How can a small protein grip a surface where a few hydrophobic side chains lie among many acidic ones? That is the problem posed by this site on the bacterial glycine cleavage system H protein. Covering nonpolar groups is generally favorable, but taking water away from a neighboring carboxylate has a cost.

The target sequence is: MSITEKILCSKSHEFLLDNGDNTFTIGLTDYAVEQLGDIVFLELPEVDTEYKKGETFATIESVKAASEIYMPISGKIIEINEEAVDSPEILNEDSYEKGWLVKIEATGDAANEQNDLLEYEDYKEELE

The starting design, a 64-residue minibinder, is: PSREELERIERELWDIFYALRDILAIVRKAGAQKDPELGRIYEELKRRIRAVIGMIAIVVEMLQ

Modelled complex:
Amino acid sequence: MSITEKILCSKSHEFLLDNGDNTFTIGLTDYAVEQLGDIVFLELPEVDTEYKKGETFATIESVKAASEIYMPISGKIIEINEEAVDSPEILNEDSYEKGWLVKIEATGDAANEQNDLLEYEDYKEELE
Amino acid sequence: PSREELERIERELWDIFYALRDILAIVRKAGAQKDPELGRIYEELKRRIRAVIGMIAIVVEMLQ
């Protein structure tokens, strides 16, 4: 199963991967990274910070544009991708396996909060 | 300005950008989240990096 068959996507272009233990991996879709262009700066939160669904938890910047990155479900940060902070261009190589941003432990009703997220193929259809 | 001069400016700005990003990584790994003095340096470095990105963006636009 490819990684895109396992993720849910928000309308703001964040992906959510269920790790199977009430933890989730969060990053940006390949579409979002493509729209930004070459990534030069990434700011991630501190571990143990808690965010509600929809809150800005990170920022990302290219020479062309800057964007806020929003929490797709409520959760507490348990891990950040240190390599992505140090070398943000890895997001341009692979936004999923190499370019994930944070791992969280869900703090809200994760099943209910995922209801407005789309499987990758449905998400891609809405980008038209 | 000549195209050559603008290209030189862009190269020098990229050199500055990467140097600042390297220092930022060092300061973060040294404990900027726990040490208030390193935290202040970390926040200042971030501001400087964003300023350099802004200058690069200007030069890139001029080269179009």

The binder has two helices joined by a loop. They face the target's hydrophobic Val40, Phe41 and Val63, its nearby Glu43 and Glu61, and an acidic stretch that includes Glu82, Asp86 and Glu89. All structures and binding effects described here are computed, not measured. Each trial mutates the best design so far, called the parent, and is compared with it.

## Trial 1: Positions 21, 50 and 56

What happens on changing the binder's arginine 21 to tryptophan, arginine 50 to isoleucine and isoleucine 56 to phenylalanine?

Result: Predicted affinity is much lower. In the parent, Arg21 on the first helix forms a salt bridge with target Glu89, while Arg50 on the second pairs with target Glu43 and Glu61, and Ile56 rests against target Val63. The variant cannot be placed reliably on the target. Lost charge pairing is a plausible cause, though the mutations cannot be judged separately.

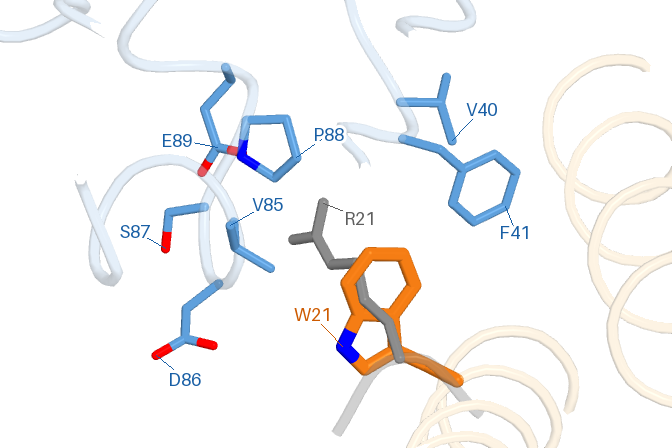
Arginine 21 to tryptophan, with the old side chain in gray, the new one in orange and target residues, including Pro88 and Glu89, in blue. The close-ups each come from a single predicted structure, whose polar contacts are dashed; the text goes by what most predictions agree on, which may be fewer bonds.

## Trial 2: Positions 17, 28 and 29

What about phenylalanine 17 to glycine, arginine 28 to histidine and lysine 29 to arginine, all in the binder's first helix?

Result: The combination is predicted to impair binding. The parent's Phe17 covers target Val40, Arg28 pairs with target Glu82 and Asp86, and Lys29 also reaches that aspartate. No dependable binding arrangement emerges for the variant. Glycine removes a side chain and tends to weaken helices, while histidine is short and mostly neutral, so either could contribute.

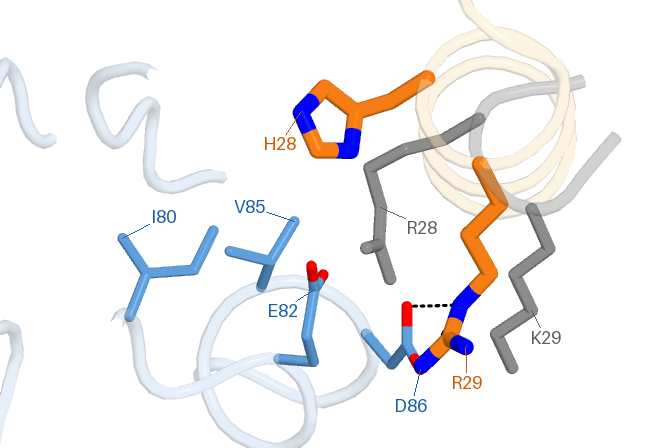
Arginine 28 to histidine and lysine 29 to arginine, near target Glu82, Val85 and Asp86.

## Trial 3: Position 57

What does alanine 57 to arginine do in the binder's second helix?

Result: The modelled interface improves, and this design becomes the parent. Ala57 only grazes target Val63. Arg57 forms a salt bridge with target Glu61 and hydrogen bonds to the backbone of target Ser62 and Val63. Its guanidinium group probably suits this spot because it offers both positive charge and several hydrogen bond donors.

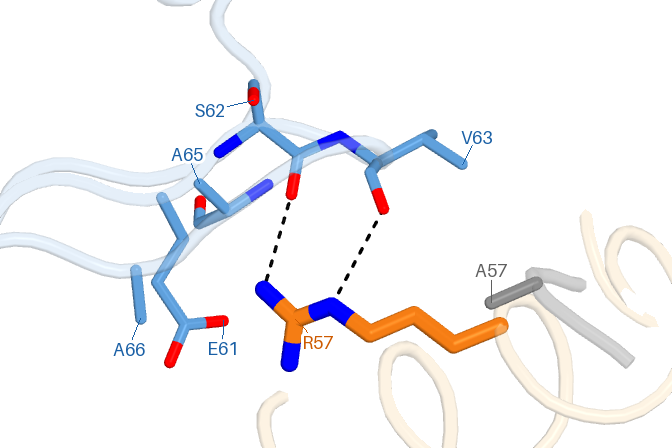
Alanine 57 to arginine, beside target Glu61, Ser62 and Val63.

## Trial 4: Positions 28, 49 and 53

How does the binder respond to arginine 28 to lysine, isoleucine 49 to tryptophan and isoleucine 53 to leucine?

Result: These mutations are expected to reduce affinity greatly. In the parent, Arg28 engages target Glu82, Val85 and Asp86, Ile49 lies against target Phe41, and Ile53 meets target Val40 and Glu61. The variant's placement is too uncertain to assign contacts. Charge and broad hydrophobic character are preserved, which suggests that size or shape matters at one or more of these positions.

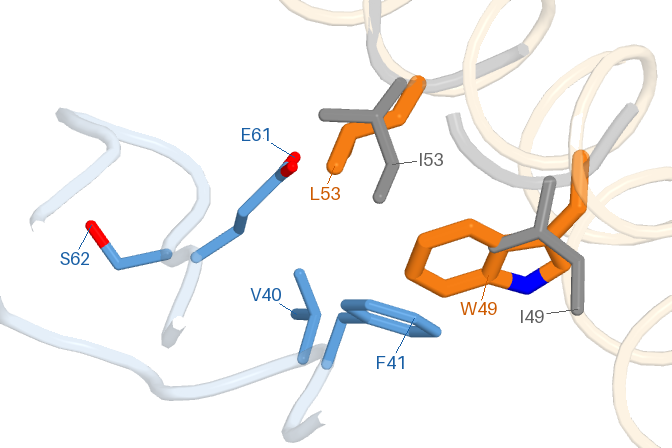
Isoleucine 53 to leucine and isoleucine 49 to tryptophan, with target Val40, Phe41 and Glu61.

## Trial 5: Positions 25, 33, 40 and 60

What follows from changing the binder's alanine 25 to lysine, glutamine 33 to serine, arginine 40 to glutamate and valine 60 to isoleucine?

Result: Predicted affinity is higher, and all four mutations are carried forward. Lys25 settles against target Asp86, which alanine scarcely reaches. Ser33, Glu40 and Ile60 make no persistent target contact, and the binder gives up packing on target Val63 from positions 56 and 60 and on target Phe41 from Leu24. A lysine near the acidic stretch may help, but its effect is not isolated.

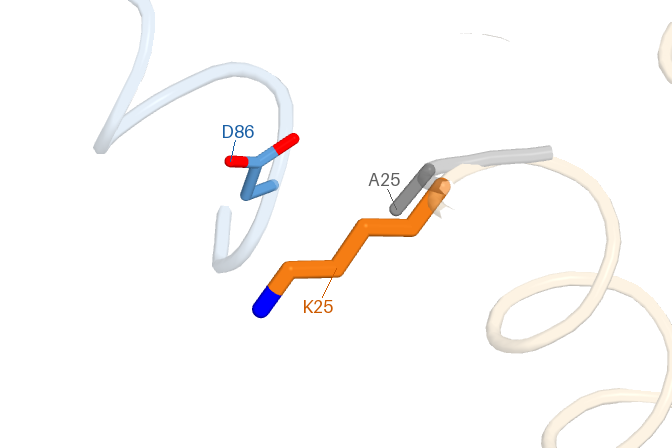
Alanine 25 to lysine, next to target Asp86.

## Trial 6: Positions 46, 50, 53 and 57

What if the binder's second helix takes lysine 46 to asparagine, arginine 50 to tryptophan, isoleucine 53 to valine and arginine 57 to glutamate?

Result: The modelled interface deteriorates sharply. The parent's Lys46, Arg50 and Arg57 supply the salt bridges to target Glu43 and Glu61, while Ile53 covers target Val40 and Phe41. The variant has no trustworthy bound structure. Removing these positive charges and adding a negative one probably makes the helix a poor match for the target's glutamates.

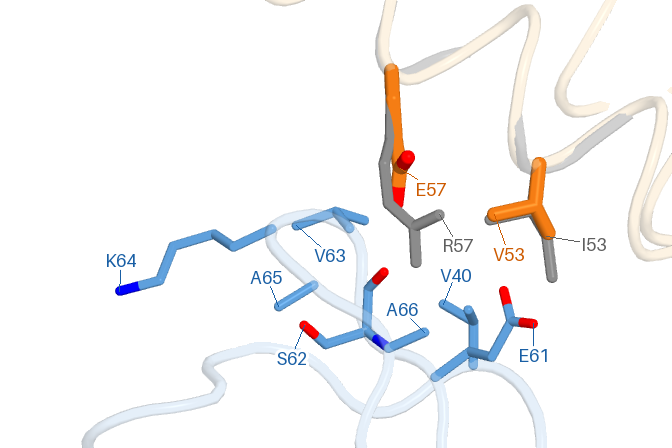
Arginine 57 to glutamate and isoleucine 53 to valine, with the variant superimposed on the parent's pose near target Val40, Glu61 and Val63.

## Trial 7: Position 14

What is the effect of tryptophan 14 to tyrosine in the binder's first helix?

Result: Predicted affinity is far lower. Trp14 spans target Val40 and Val63, whereas Tyr14 reaches only Val63. Binder Ile53 also loses its contact with target Phe41. The larger indole seems to cover the two valines in a way that a single ring does not.

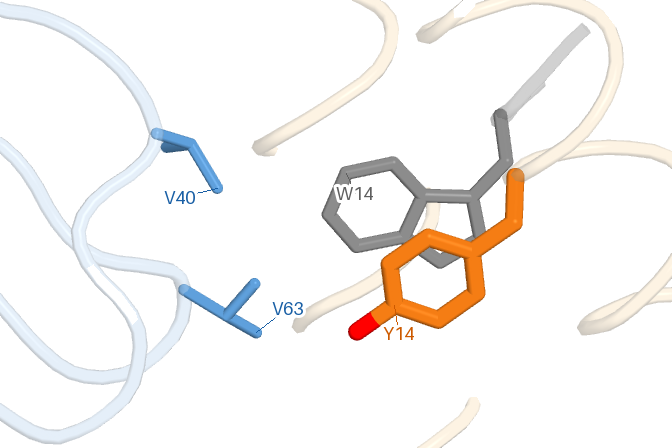
Tryptophan 14 to tyrosine, with target Val40 and Val63.

## Trial 8: Position 23

How does isoleucine 23 to methionine, also in the binder's first helix, fare?

Result: The mutation is expected to enhance affinity, and it joins the parent. Neither side chain is in steady contact with the target, so the contacts do not explain the gain.

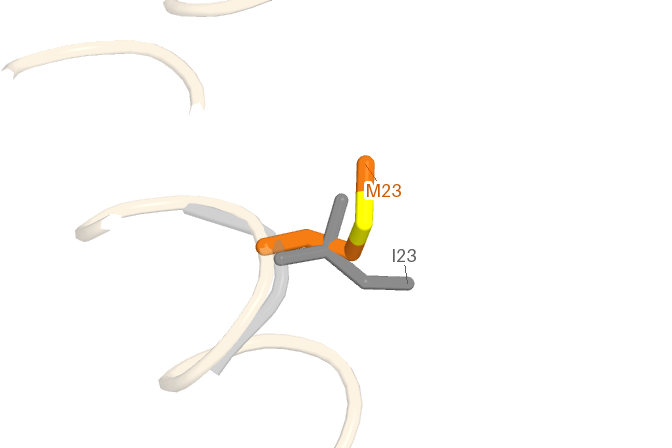
Isoleucine 23 to methionine, with no target residue close enough to draw.

## Trial 9: Position 46

What comes of changing lysine 46 to arginine in the binder's second helix?

Result: This is predicted to impair binding severely. Lys46 lies against target Phe41 and forms a salt bridge with target Glu43. Arg46 keeps the bridge, but both it and binder Arg50 lose contact with Phe41. New contacts elsewhere, including binder Leu24 with that ring, evidently do not compensate. The broader guanidinium may disturb local packing despite carrying the same charge.

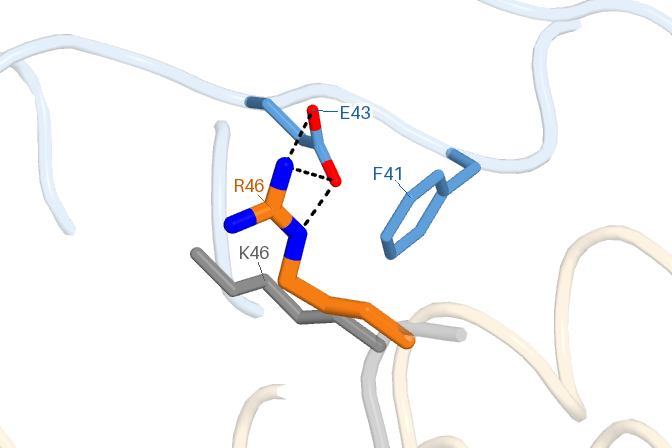
Lysine 46 to arginine, beside target Phe41 and Glu43.

## Trial 10: Positions 8, 32 and 44

What happens with the binder mutations arginine 8 to glutamate, alanine 32 to proline and glutamate 44 to isoleucine?

Result: The modelled interface improves, and the variant becomes the parent. None of these positions has a lasting target contact before or after. Elsewhere, binder Arg28 gains packing against target Val85, and binder Ile53 against target Glu61. An indirect effect, such as proline stiffening the loop, is possible, but no single mutation can be credited.

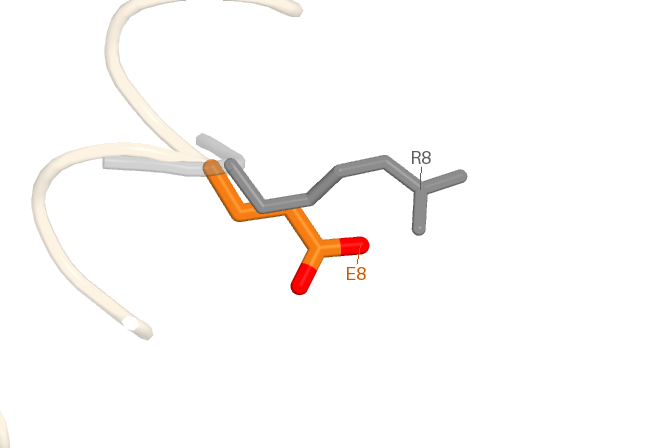
Arginine 8 to glutamate, too far from the target for any of its residues to appear.

## Trial 11: Position 28

What does arginine 28 to phenylalanine do in the binder's first helix?

Result: A large reduction in affinity is expected. Arg28 forms salt bridges with target Glu82 and Asp86, while Phe28 instead lies against target Pro45, Glu46 and Ile80. The first helix gains contacts with target Phe41, but binder Lys46 loses that ring and binder Arg21 loses its bridge to target Glu89. The added packing appears to be a poor exchange for charge pairing along the acidic stretch.

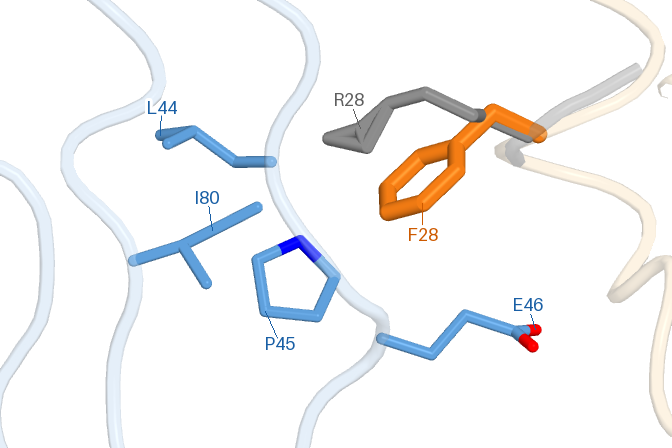
Arginine 28 to phenylalanine, with the old binder superimposed on the new pose near target Leu44, Pro45, Glu46 and Ile80.

## Trial 12: Position 46

How does the binder respond to lysine 46 to tyrosine?

Result: The modelled interface deteriorates markedly. Tyr46 keeps the packing against target Phe41 and Glu43 and adds a hydrogen bond to target Thr59, but the salt bridge is gone. Binder Arg21 and Arg28 also lose their bridges to target Glu89 and Glu82, respectively, although other contacts form. A bulky neutral ring here may shift how the whole binder sits.

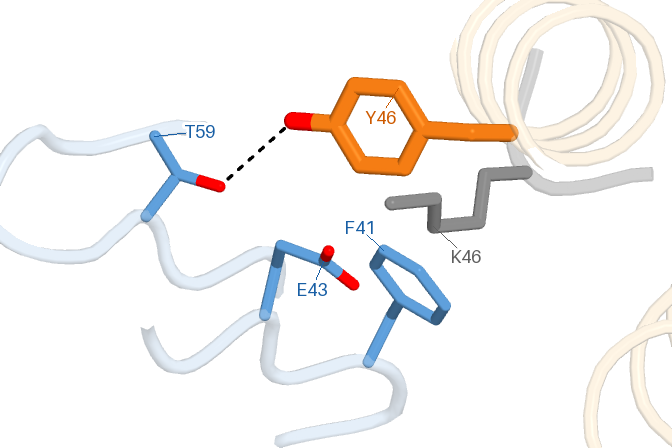
Lysine 46 to tyrosine, with target Phe41, Glu43 and Thr59.

## Trial 13: Positions 8, 57 and 60

What if the binder regains three starting residues, through glutamate 8 to arginine, arginine 57 to alanine and isoleucine 60 to valine?

Result: Predicted affinity is lower. In this parent, Arg57 pairs with target Glu61, hydrogen bonds to the backbone of target Ser62 and Ala65, and runs along target Val63 to Ala65. Ala57 retains only the Val63 contact, which binder Ile56 now shares. Positions 8 and 60 have little or no target contact, so losing Arg57 is the likeliest cause, though it is not tested alone here.

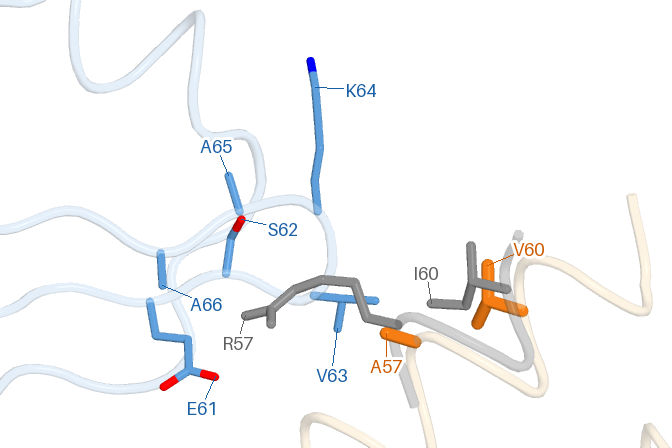
Arginine 57 to alanine and isoleucine 60 to valine, beside target Glu61 through Ala66.

## Trial 14: Positions 32, 33 and 57

What about proline 32 to alanine and serine 33 to glutamine in the binder's loop, together with arginine 57 to alanine?

Result: Together they are predicted to impair binding greatly. The salt bridge and backbone hydrogen bonds of Arg57 disappear, leaving Ala57 just brushing target Val63. Neither new loop residue holds on to the target. The loss is larger than in trial 13, which hints that the loop matters, although the contacts do not show how.

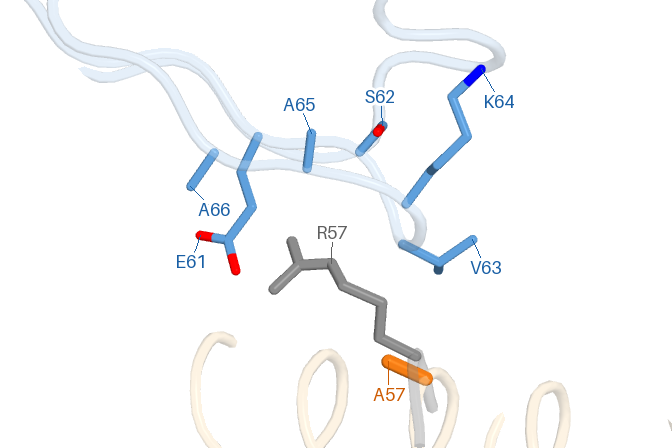
Arginine 57 to alanine, with target Glu61 through Ala66.

## Trial 15: Position 57

What is the effect of changing only the binder's arginine 57 to asparagine?

Result: Predicted affinity is much lower. Asn57 makes a hydrogen bond to the backbone of target Val63 but lacks arginine's salt bridge to target Glu61 and its bonds to target Ser62 and Ala65. Binder Ile53 also loses target Phe41 and Glu61. Polarity alone seems insufficient here without reach and charge.

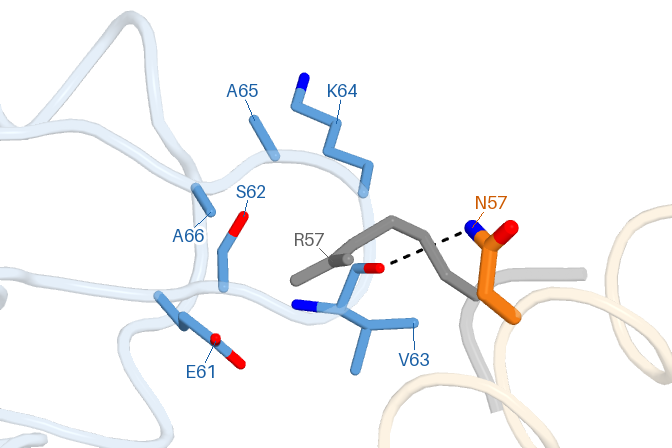
Arginine 57 to asparagine, near target Glu61, Ser62, Val63 and Ala65.

## Trial 16: Position 60

How does isoleucine 60 to methionine fare, near the end of the binder's second helix?

Result: Predicted affinity is essentially unchanged, and the parent keeps Ile60. Methionine rests against target Val63, which isoleucine only skims. Closer contact from this position apparently adds little.

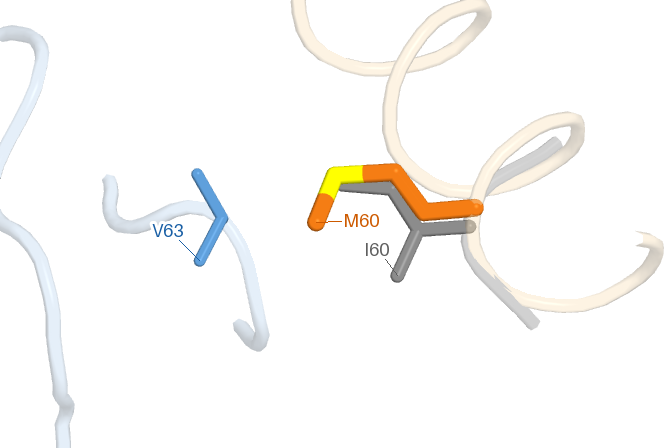
Isoleucine 60 to methionine, next to target Val63.

## Trial 17: Position 46

What follows from changing the binder's lysine 46 to alanine?

Result: The mutation is expected to reduce affinity. Ala46 hardly reaches target Phe41 and Glu43, so lysine's packing and salt bridge are both lost, as is the bridge from binder Arg21 to target Glu89. Yet the penalty is smaller than with arginine or tyrosine, suggesting that an ill-fitting large side chain costs more here than a gap.

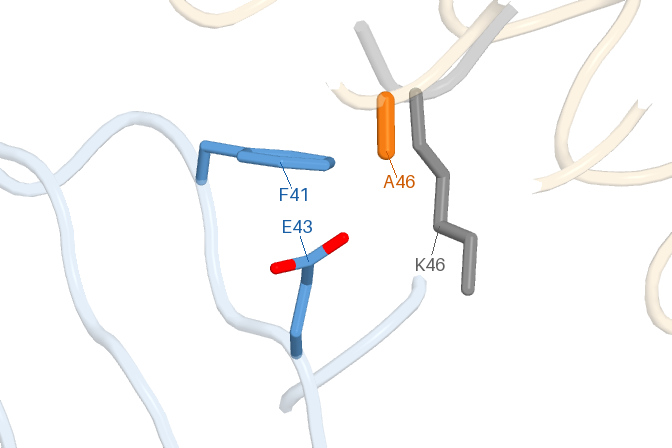
Lysine 46 to alanine, with target Phe41 and Glu43.

## Trial 18: Position 50

What does arginine 50 to asparagine do in the binder's second helix?

Result: The modelled interface deteriorates greatly. Arg50 bridges target Glu43 and Glu61, hydrogen bonds to target Thr59 and leans on target Phe41. Asn50 makes only glancing contact with Phe41 and Glu61. A short neutral amide probably cannot tie these groups together as arginine does.

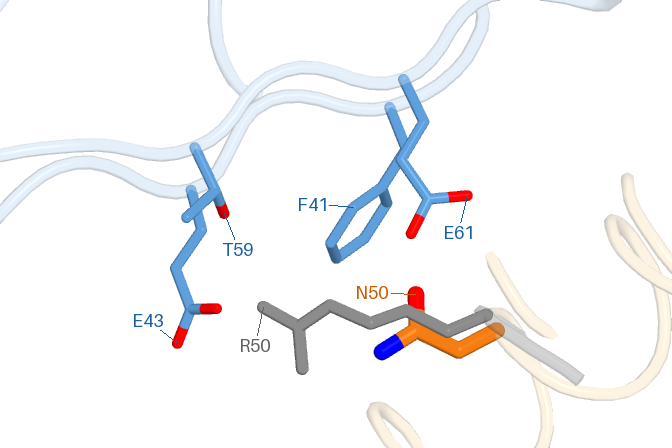
Arginine 50 to asparagine, among target Phe41, Glu43, Thr59 and Glu61.

## Trial 19: Positions 17, 57 and 60

What happens on changing the binder's phenylalanine 17 to leucine, arginine 57 to lysine and isoleucine 60 to threonine?

Result: Predicted affinity is far lower. Leu17 still covers target Val40, and Thr60, like isoleucine, only grazes target Val63. Lys57 keeps the salt bridge to target Glu61 but loses the backbone hydrogen bonds to target Ser62 and Ala65. This suggests that charge is only part of arginine's role, although the other mutations may share responsibility.

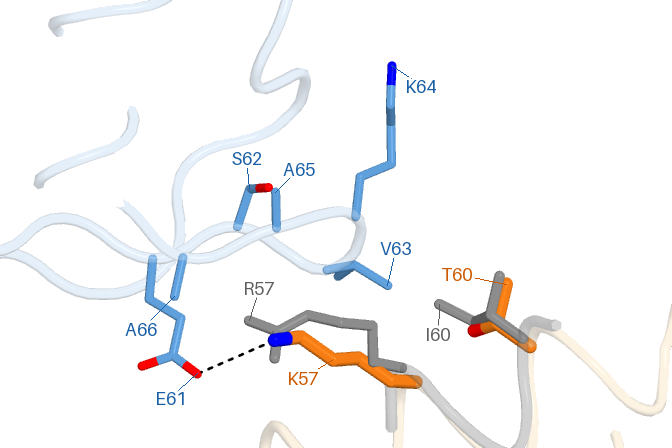
Arginine 57 to lysine and isoleucine 60 to threonine, beside target Glu61 through Ala66.

## Which design is best overall?

The design from trial 10 is best, with a confidently modelled interface and much higher predicted affinity than the start. It carries Arg57 from trial 3; Lys25, Ser33, Glu40 and Ile60 from trial 5; Met23 from trial 8; and Glu8, Pro32 and Ile44 from trial 10.

Its sequence is: PSREELEEIERELWDIFYALRDMLKIVRKAGPSKDPELGEIYEILKRRIRAVIGMIRIVIEMLQ

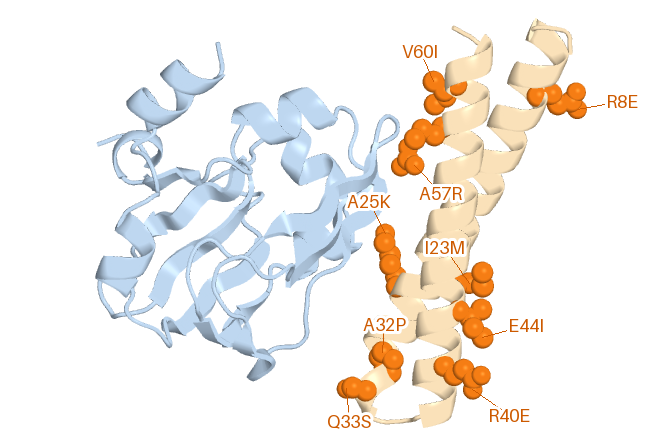
The final complex, with the target in pale blue, the binder in pale orange and side chains that differ from the start as orange spheres.

## What does this target want from a binder?

The predictions favor a fitted hydrophobic center flanked by long, positively charged side chains. In the center, binder Trp14 spans target Val40 and Val63, while binder Phe17, Ile49 and Ile53 cover target Val40 and Phe41. Tryptophan is preferred over tyrosine at 14; the other three are mutated only in combinations, so their individual needs are less certain.

Around target Glu43 and Glu61, the predictions favor particular cations on the binder: a slender lysine at 46, an arginine at 50 that reaches both glutamates, and an arginine at 57 that joins charge pairing to backbone hydrogen bonds. Along the acidic stretch, they favor binder Arg28 facing target Glu82 and Asp86, with less direct support for binder Arg21 and Lys25.

The modelled outcomes argue against short or neutral replacements at binder positions 46, 50 and 57, aromatic rings at 28 or 46, and treating lysine and arginine as interchangeable. Extra packing from position 60 brings no evident gain, whereas mutations away from the interface, such as the one giving Met23, can raise predicted affinity for reasons the contacts leave open.